A tryptophan sits at one edge of this site on gluconokinase, its broad ring beside a helical surface rich in alanine, valine and leucine. The binder is an 85-residue minibinder that lays its first and third helices across that surface. Every structure and every effect on binding described here is computed, not measured.

The target sequence: MSGPSSLRPAAAAGVDPAGSDPVLARSRVVILAGVSGSGKSVVGAALAGTLGLPFADGDAFHPPRNVAKMSAGQPLTDTDRWPWLDAIGTLIDQWRATGQGGVVACSALRRVYRDRLSAGRPEVVFAFLDVPWAVLVHRVANRTGHFMPTSLLASQLAALEPPHVGEPTVRVLVGERTTVQEQVTAIVTGIAGTGGAVV

The starting binder: NKKERRKFARKAMVQFLSVAKDKIKEKKKKYPDDKEKIKELEKLYKEMEKIIKKYDKTDDSKEADEILEEYFEVLRKLLRLAQRR

Predicted starting complex, target first:
């Protein structure tokens, strides 16, 4: 049961038909971005399950120095972030070397962080979870067992640079009642729209 | 636990106000000649201060949530204006 592989339409000149191809969606690397408390890991794991792709939590790639700073409630600097982002980039390159896509949860709040992850990696697309601050503040206030001080929320606000036009991003508006499944669907649909947009 | 959520939100508003103040300071330092934009940023900052006072005066939980939304709308306007466009 090999079907003929896709025949490119004759009108594909200048248009990349890969943007609608489910096989190419599975060769993408999707980075779930957004502030702490936006649900990146939950949505990322669900997305990875839907696409049959591996999932990695980007926070696991922080060097011990960063973990200590975050545990003490101290914000990370750009200098603190470069080794972390490079470690995530190495994972992405390993996936590409084996012909595999993947899903990573990584806040990637500033444009320069996103650029560092995506430069030279046309397979990368960001799925940005856009949670209104009022919703986020209520979510954090209701959590038990995990402490997140208002100072960490403030550092997220200070760092956040929403995706700019021309970035390889899918923005997902997350309301108070938006389900994980609705977010996964929006990401899959949005990826299809960006899958052939490389130039 | 409405009281504790409200206390947390209030703390967040105060800390976010401090972030807004720092963004205005950066704008003034980097673009001191952009006086109309700086004037508008300072107006939005003062509006945020007034909204915090309004939040403190209300006892109604639904009204408090509406005031919190108003605060974050003004904050969003301030941050958009402070960013390079």
């Amino acid at each position: 049961m090999s079907g003929p592989s896709s025949l490119r339409p004759a009108a594909a000149a200048g248009v990349d038909p890969a943007g609608s191809d489910p096989v190419l969606a599975r060769s993408r690397v999707v980075i779930l971005a957004g502030v702490s408390g936006s649900g990146k890991s939950v949505v990322g794991a669900a997305l990875a399950g839907t696409l049959g792709l591996p999932f990695a939590d980007g926070d696991a790639f922080h060097p011990p120095r960063n973990v200590a700073k975050m545990s003490a409630g101290q914000p990370l600097t750009d200098t603190d972030r470069w080794p972390w982002l490079d470690a995530i980039g190495t994972l992405i390159d390993q996936w590409r070397a084996t012909g595999q896509g993947g899903v990573v949860a990584c806040s990637a709040l500033r444009r320069v962080y996103r650029d560092r992850l995506s430069a030279g990696r046309p397979e990368v697309v960001f799925a940005f979870l856009d949670v209104p601050w009022a919703v986020l503040v209520h979510r954090v206030a209701n959590r038990t067992g995990h402490f997140m001080p208002t100072s960490l929320l403030a550092s997220q606000l200070a760092a956040l640079e929403p995706p700019h036009v021309g970035e390889p991003t899918v923005r997902v508006l997350v309301g108070e009642r938006t389900t994980v499944q609705e977010q996964v669907t929006a990401i899959v649909t949005g990826i299809a729209g960006t899958g052939g947009a490389v130039v | 636990n409405k009281k504790e959520r409200r206390k947390f939100a209030r703390k967040a508003m105060v800390q976010f106000l401090s972030v807004a103040k720092d963004k205005i300071k950066e704008k003034k330092k980097k673009y001191p000649d952009d006086k109309e934009k700086i004037k508008e940023l300072e107006k939005l900052y003062k509006e945020m201060e007034k909204i915090i006072k309004k939040y403190d005066k209300t006892d109604d939980s639904k009204e408090a949530d509406e005031i919190l939304e108003e605060y974050f709308e003004v904050l969003r306007k301030l941050l958009r204006l402070a960013q390079r466009r």

Residues numbered above 100 belong to the target, and the rest to the binder. At the start, the binder's F16 and F72 both touch that tryptophan, W133, while F8 and A12 rest on V137, and L75 and L79 on L157. Each round edits the best design so far, the current lead, and is judged against it.

Round one changes A to V at position 12, in the first helix, where the alanine touches V137 and T150. The edit is predicted to boost binding greatly, and this design becomes the current lead. The binder shifts: V12 meets F147, and R5 forms a salt bridge with E176, though Q15 loses its hydrogen bond to T150. The larger nonpolar side chain probably favors a snugger placement of the whole helix.

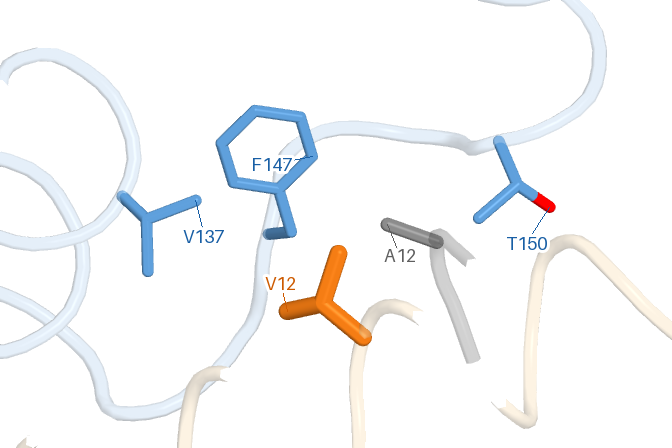
A to V at position 12 near the target's V137, F147 and T150, with the old side chain gray, the new one orange and target residues blue. The close-ups each come from a single predicted structure, whose polar contacts are dashed; the description keeps to bonds found in a majority of the models.

Round two pairs F to I at position 8 with R to E at position 80. F8 spreads over the target from V137 to F147, while R80, in the third helix, hydrogen bonds to the backbone of A158 and L160 and pairs with E161. Predicted affinity is lower. The binder shifts again, I8 reaches only A141, and E80 finds no steady partner. An acid near E161 is a plausible liability, but either edit could be responsible.

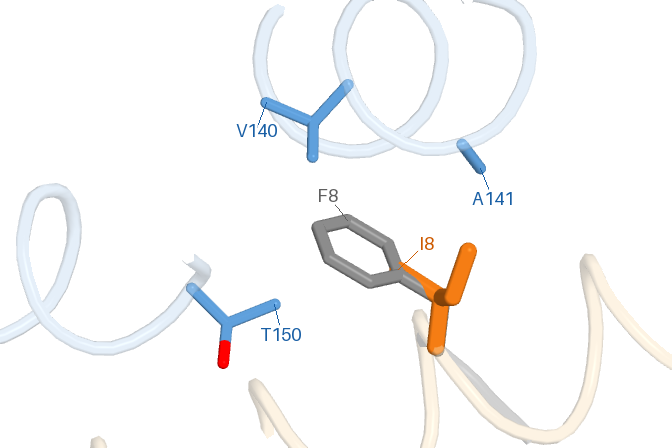
F to I at position 8 near V140, A141 and T150, with the old binder laid onto the new pose.

Next come L to F at position 79 and R to K at position 80. L79 lies against A154, L157 and A158, next to the arginine's backbone hydrogen bonds. This variant is predicted to bind worse. F79 reaches the same three residues, and K80 keeps only the salt bridge to E161. Positive charge alone may not replace those hydrogen bonds, though the bulkier ring could also cost something.

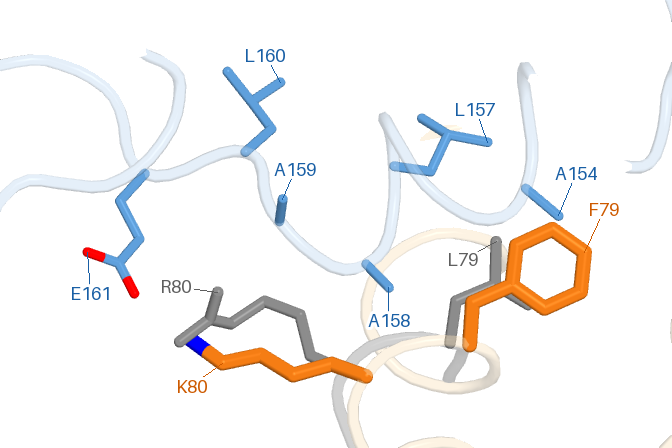
L to F at position 79 and R to K at position 80, beside A154, L157, A158 and E161.

Round four makes F to H at position 16 and L to I at position 68. F16 currently touches T150, L153 and A154, and L68 touches A134 and V137. Together the edits are predicted to be advantageous, and both are carried forward. H16 gives up A154, I68 now meets W133 and A134, and F72 picks up V137 and L153. Better packing around the tryptophan may be the reason, but neither edit is tested alone.

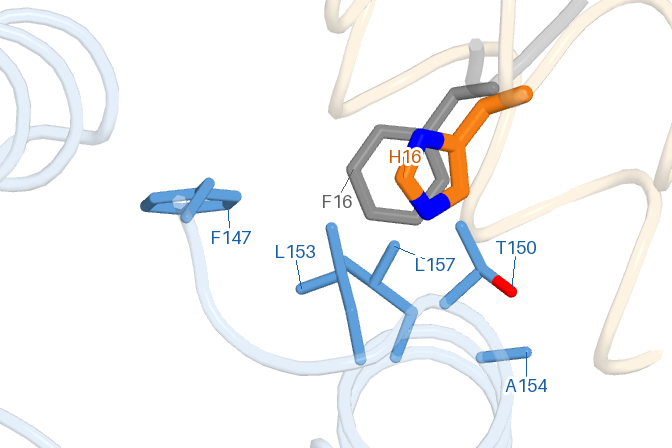
F to H at position 16, with T150, L153 and A154 nearby.

In round five the edits are R to N at position 80 and Q to M at position 83. R80 holds the A158 backbone and E161, whereas Q83 only grazes A158. The pair is predicted to be tolerated, with about the same affinity, so the current lead stays. N80 keeps the backbone hydrogen bond, M83 settles on A154 and A158, and R84 takes over the salt bridge. Arginine seems replaceable when its jobs are covered.

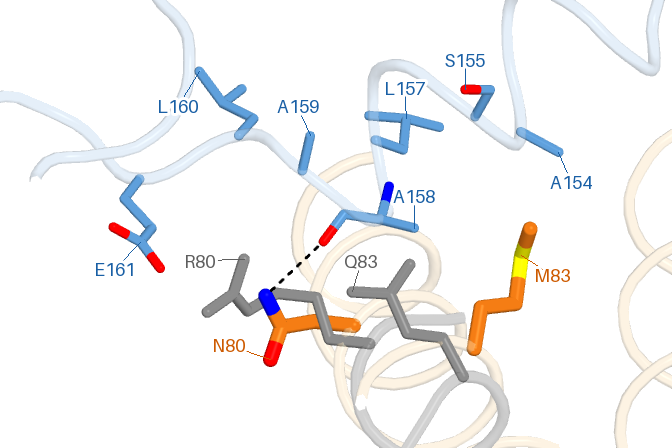
R to N at position 80 and Q to M at position 83, near A154, A158 and E161.

Round six tries D to M at position 65, where the aspartate rests on A134 and hydrogen bonds to H138. The change is predicted to diminish binding. Methionine touches A134, V135 and H138 but loses the hydrogen bond, and R5 parts from E176. A polar partner for the histidine appears to be worth more than added nonpolar contact.

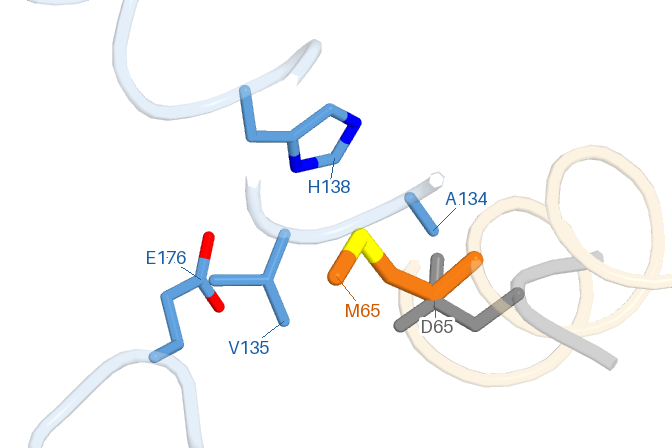
D to M at position 65, among A134, V135, H138 and E176.

The seventh round is R to K at position 76. This arginine lies along L157 and hydrogen bonds to the backbone of L160. Predicted affinity is much lower. Lysine keeps the L157 contact without the hydrogen bond, and over in the first helix, F8 and V12 both lose F147. The cost may reflect how this particular design seats itself as much as the missing bond.

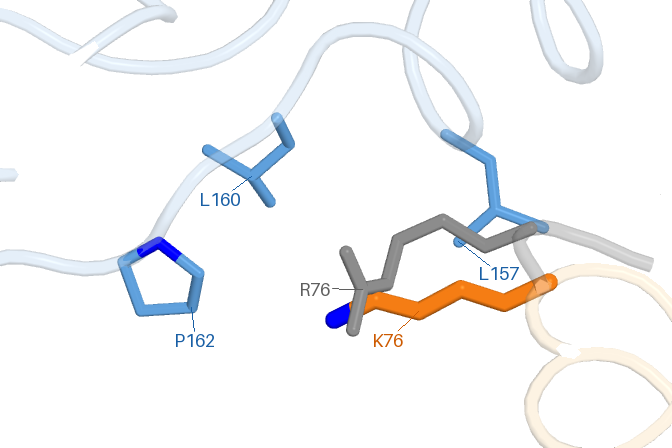
R to K at position 76, next to L157, L160 and P162.

Round eight combines L to K at position 75 with R to A at position 80. L75 leans on L157, and R80 grips A158 and E161. The combination is predicted to be severely damaging. No reliable bound arrangement emerges, so there are no new contacts to read. Putting a charge against a leucine and removing a hydrogen bond donor could both contribute.

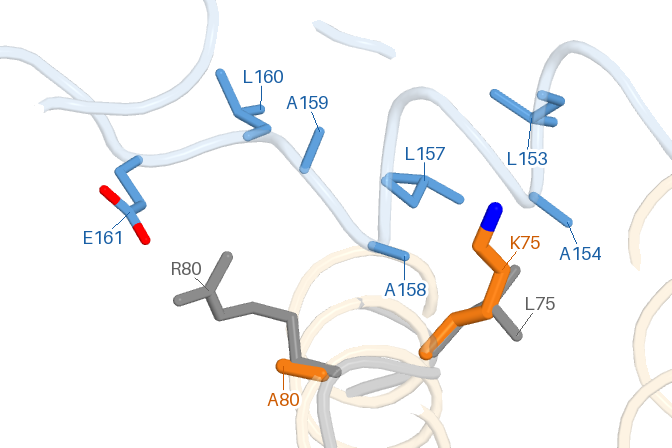
L to K at position 75 and R to A at position 80 near L157, A158 and E161, with the variant laid onto the earlier design's pose.

Round nine brings F to G at position 8 and H to F at position 16. F8 covers V137, V140, A141 and the stretch from G145 to F147, while H16 touches T150 and L153. The result is predicted to bind better and becomes the current lead. G8 only brushes A141, but V12 moves from F147 onto V137 and V140, R5 hydrogen bonds to H138, and F16 regains A154. Removing the ring may make room for the valine, although the restored phenylalanine could equally explain the gain.

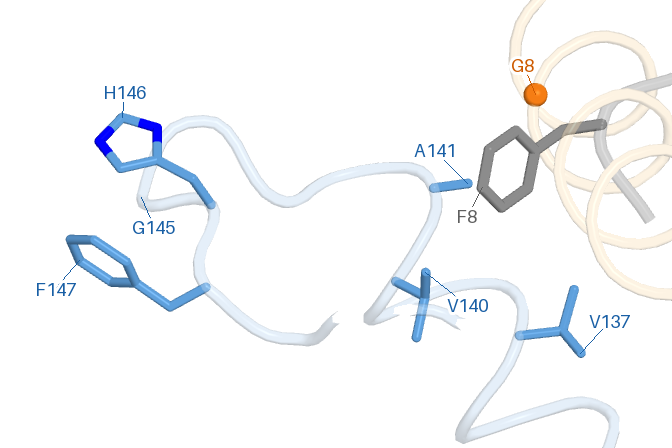
F to G at position 8, facing V137, V140, A141 and F147.

In round ten, E to Y at position 69 comes with L to G at position 79. E69 touches P132 and W133 and hydrogen bonds to the backbone of W133 and A134, while L79 covers A154 and L157. These edits are predicted to diminish binding sharply. Y69 retains only contact with W133, and G79 hardly reaches A158. A carboxylate suits the exposed backbone NH groups at the start of a helix, so the design has probably lost both a polar anchor and a nonpolar one.

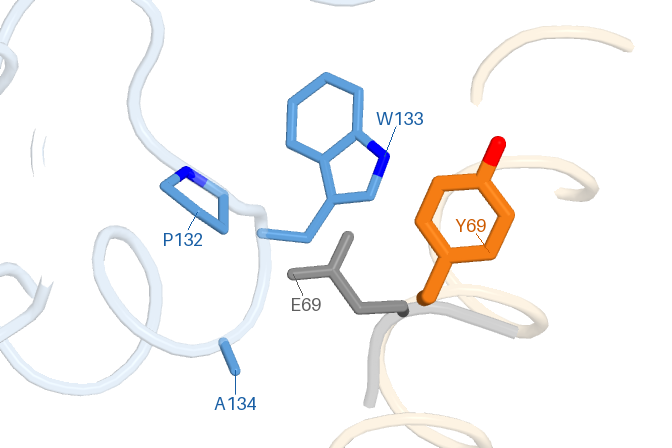
E to Y at position 69, beside P132, W133 and A134.

Round eleven changes F to Y at position 72 and L to Q at position 79. F72 sits against W133 and V137, and L79 against A154 and L157. Predicted affinity is far lower, and the complex cannot be modelled with confidence. Both edits put polar groups on nonpolar surface, where they would likely shed water without finding a partner.

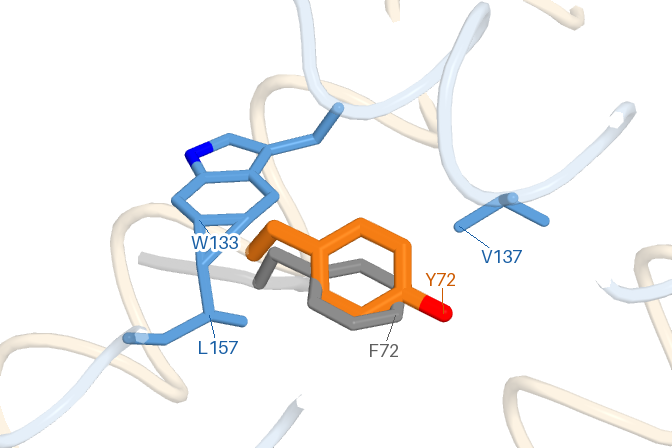
F to Y at position 72, near W133, V137 and L157.

Round twelve makes M to L at position 13 and R to K at position 76. M13 has no consistent contact with the target, while R76 lies on L157 and hydrogen bonds to the backbone of L157 and L160. The pair is predicted to boost binding, and both edits join the current lead. L13 just grazes V137, and K76 keeps only its packing on L157. The contacts don't explain the gain. Since the same lysine was predicted to be very damaging in round seven, its effect may depend on the surrounding design, or L13 may outweigh it.

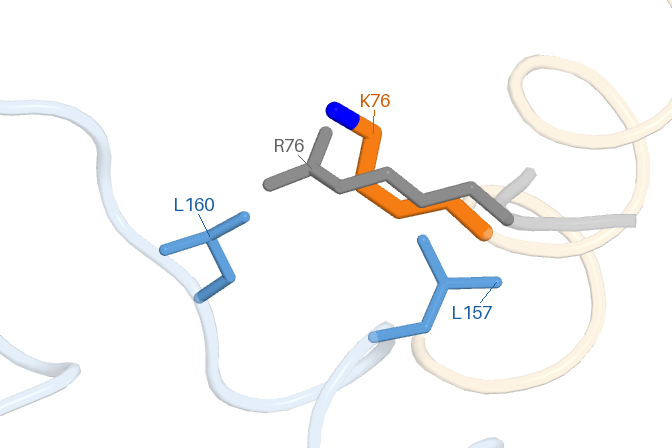
R to K at position 76, alongside L157 and L160.

Round thirteen tests G to I at position 8 and Q to S at position 15. G8 skims A141, and Q15 both rests on and hydrogen bonds to T150. This design is predicted to bind worse. I8 makes contact with A141, but S15 scarcely reaches T150, and F72 loses L157. Serine may be too short, though isoleucine at position 8 has now appeared in two losing pairs.

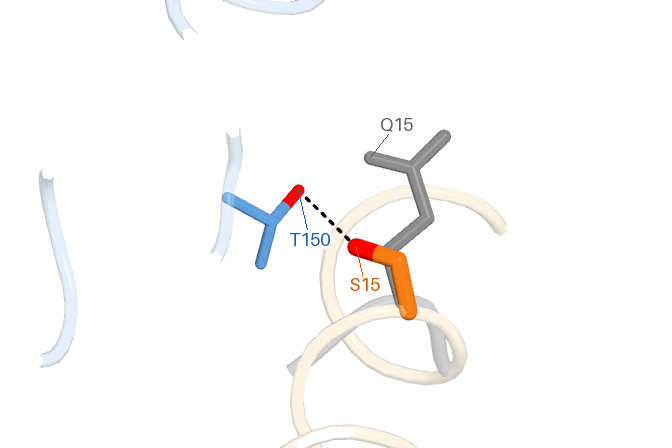
Q to S at position 15, opposite T150.

The edits in round fourteen are V to P at position 12 and Q to L at position 83. V12 nestles among V137, V140 and A141, and Q83 is at the fringe by A158. They are predicted to be highly damaging. Both new residues keep the same contacts, so the explanation probably lies elsewhere: proline lacks the backbone NH that a helix needs and may strain the first helix.

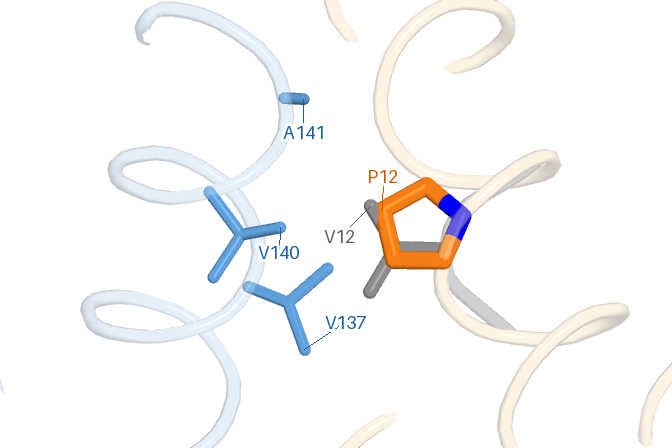
V to P at position 12, against V137, V140 and A141.

Round fifteen joins V to T at position 12 with D to M at position 65. The valine touches V137, V140 and A141, and the aspartate touches A134 and bonds to H138. Binding is predicted to be diminished. T12 loses A141, and neither M65 nor R5 hydrogen bonds to H138. The methionine already lost on its own in round six, so the cost of threonine's hydroxyl in this nonpolar spot remains uncertain.

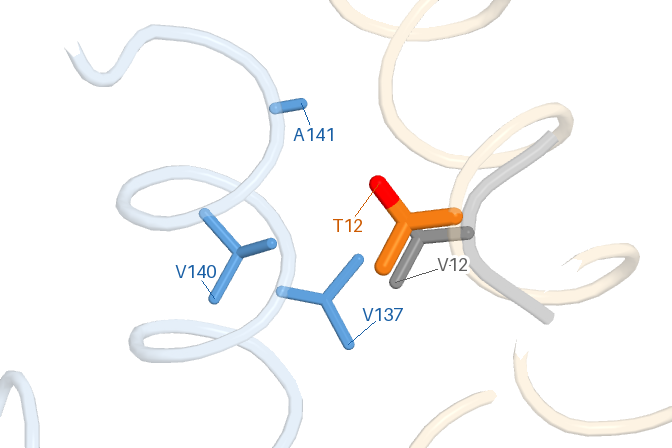
V to T at position 12, with V137, V140 and A141.

Round sixteen makes F to Y at position 16 and F to L at position 72. F16 covers T150, L153 and A154, while F72 spans W133, V137 and L157. Predicted affinity is lower. Y16 keeps its neighbors, but L72 no longer reaches V137, and V12 loses V140. Leucine may be too small to span this surface, though the added hydroxyl at 16 could share the blame.

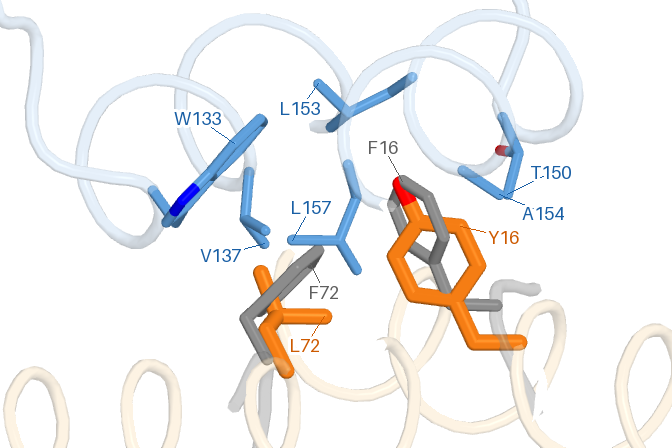
F to Y at position 16 and F to L at position 72, near W133, V137, L153 and L157.

The best design overall is the one from round twelve, with a confidently modelled interface and a predicted affinity far higher than the starting binder's. It differs by G8, V12, L13, I68 and K76.

Its sequence: NKKERRKGARKVLVQFLSVAKDKIKEKKKKYPDDKEKIKELEKLYKEMEKIIKKYDKTDDSKEADEIIEEYFEVLKKLLRLAQRR

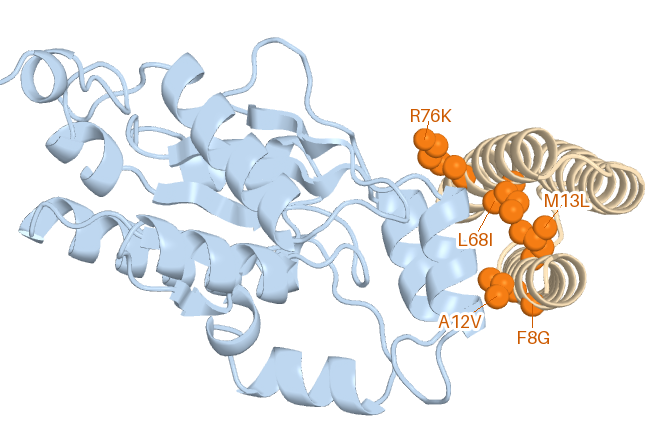
The final complex, with the target pale blue, the binder pale orange and side chains that differ from the start as orange spheres.

For this target, the predictions favor a nonpolar center with polar anchors around it. Valine at binder position 12, against V137, V140 and A141, is the only gain traced to a single edit. The best design also uses phenylalanine at 72 across W133, V137 and L157, isoleucine at 68 on A134 and V137, and leucines at 75 and 79 over the surface from A154 to A158. Position 16 faces T150 and L153 with a ring, and both phenylalanine and histidine appear in improved designs. Position 8 can do without a side chain.

Around the rim, the predictions favor R5 and D65 at H138, Q15 at T150, E69 at the backbone of W133 and A134, and a side chain at 80 that hydrogen bonds to the A158 backbone. Position 76 packs on L157, with the choice of arginine or lysine apparently depending on context. They argue against methionine at 65 and, with less certainty because the edits came in pairs, against proline at 12, an acid at 80, glycine at 79, and polar or charged side chains at 72, 75 and 79.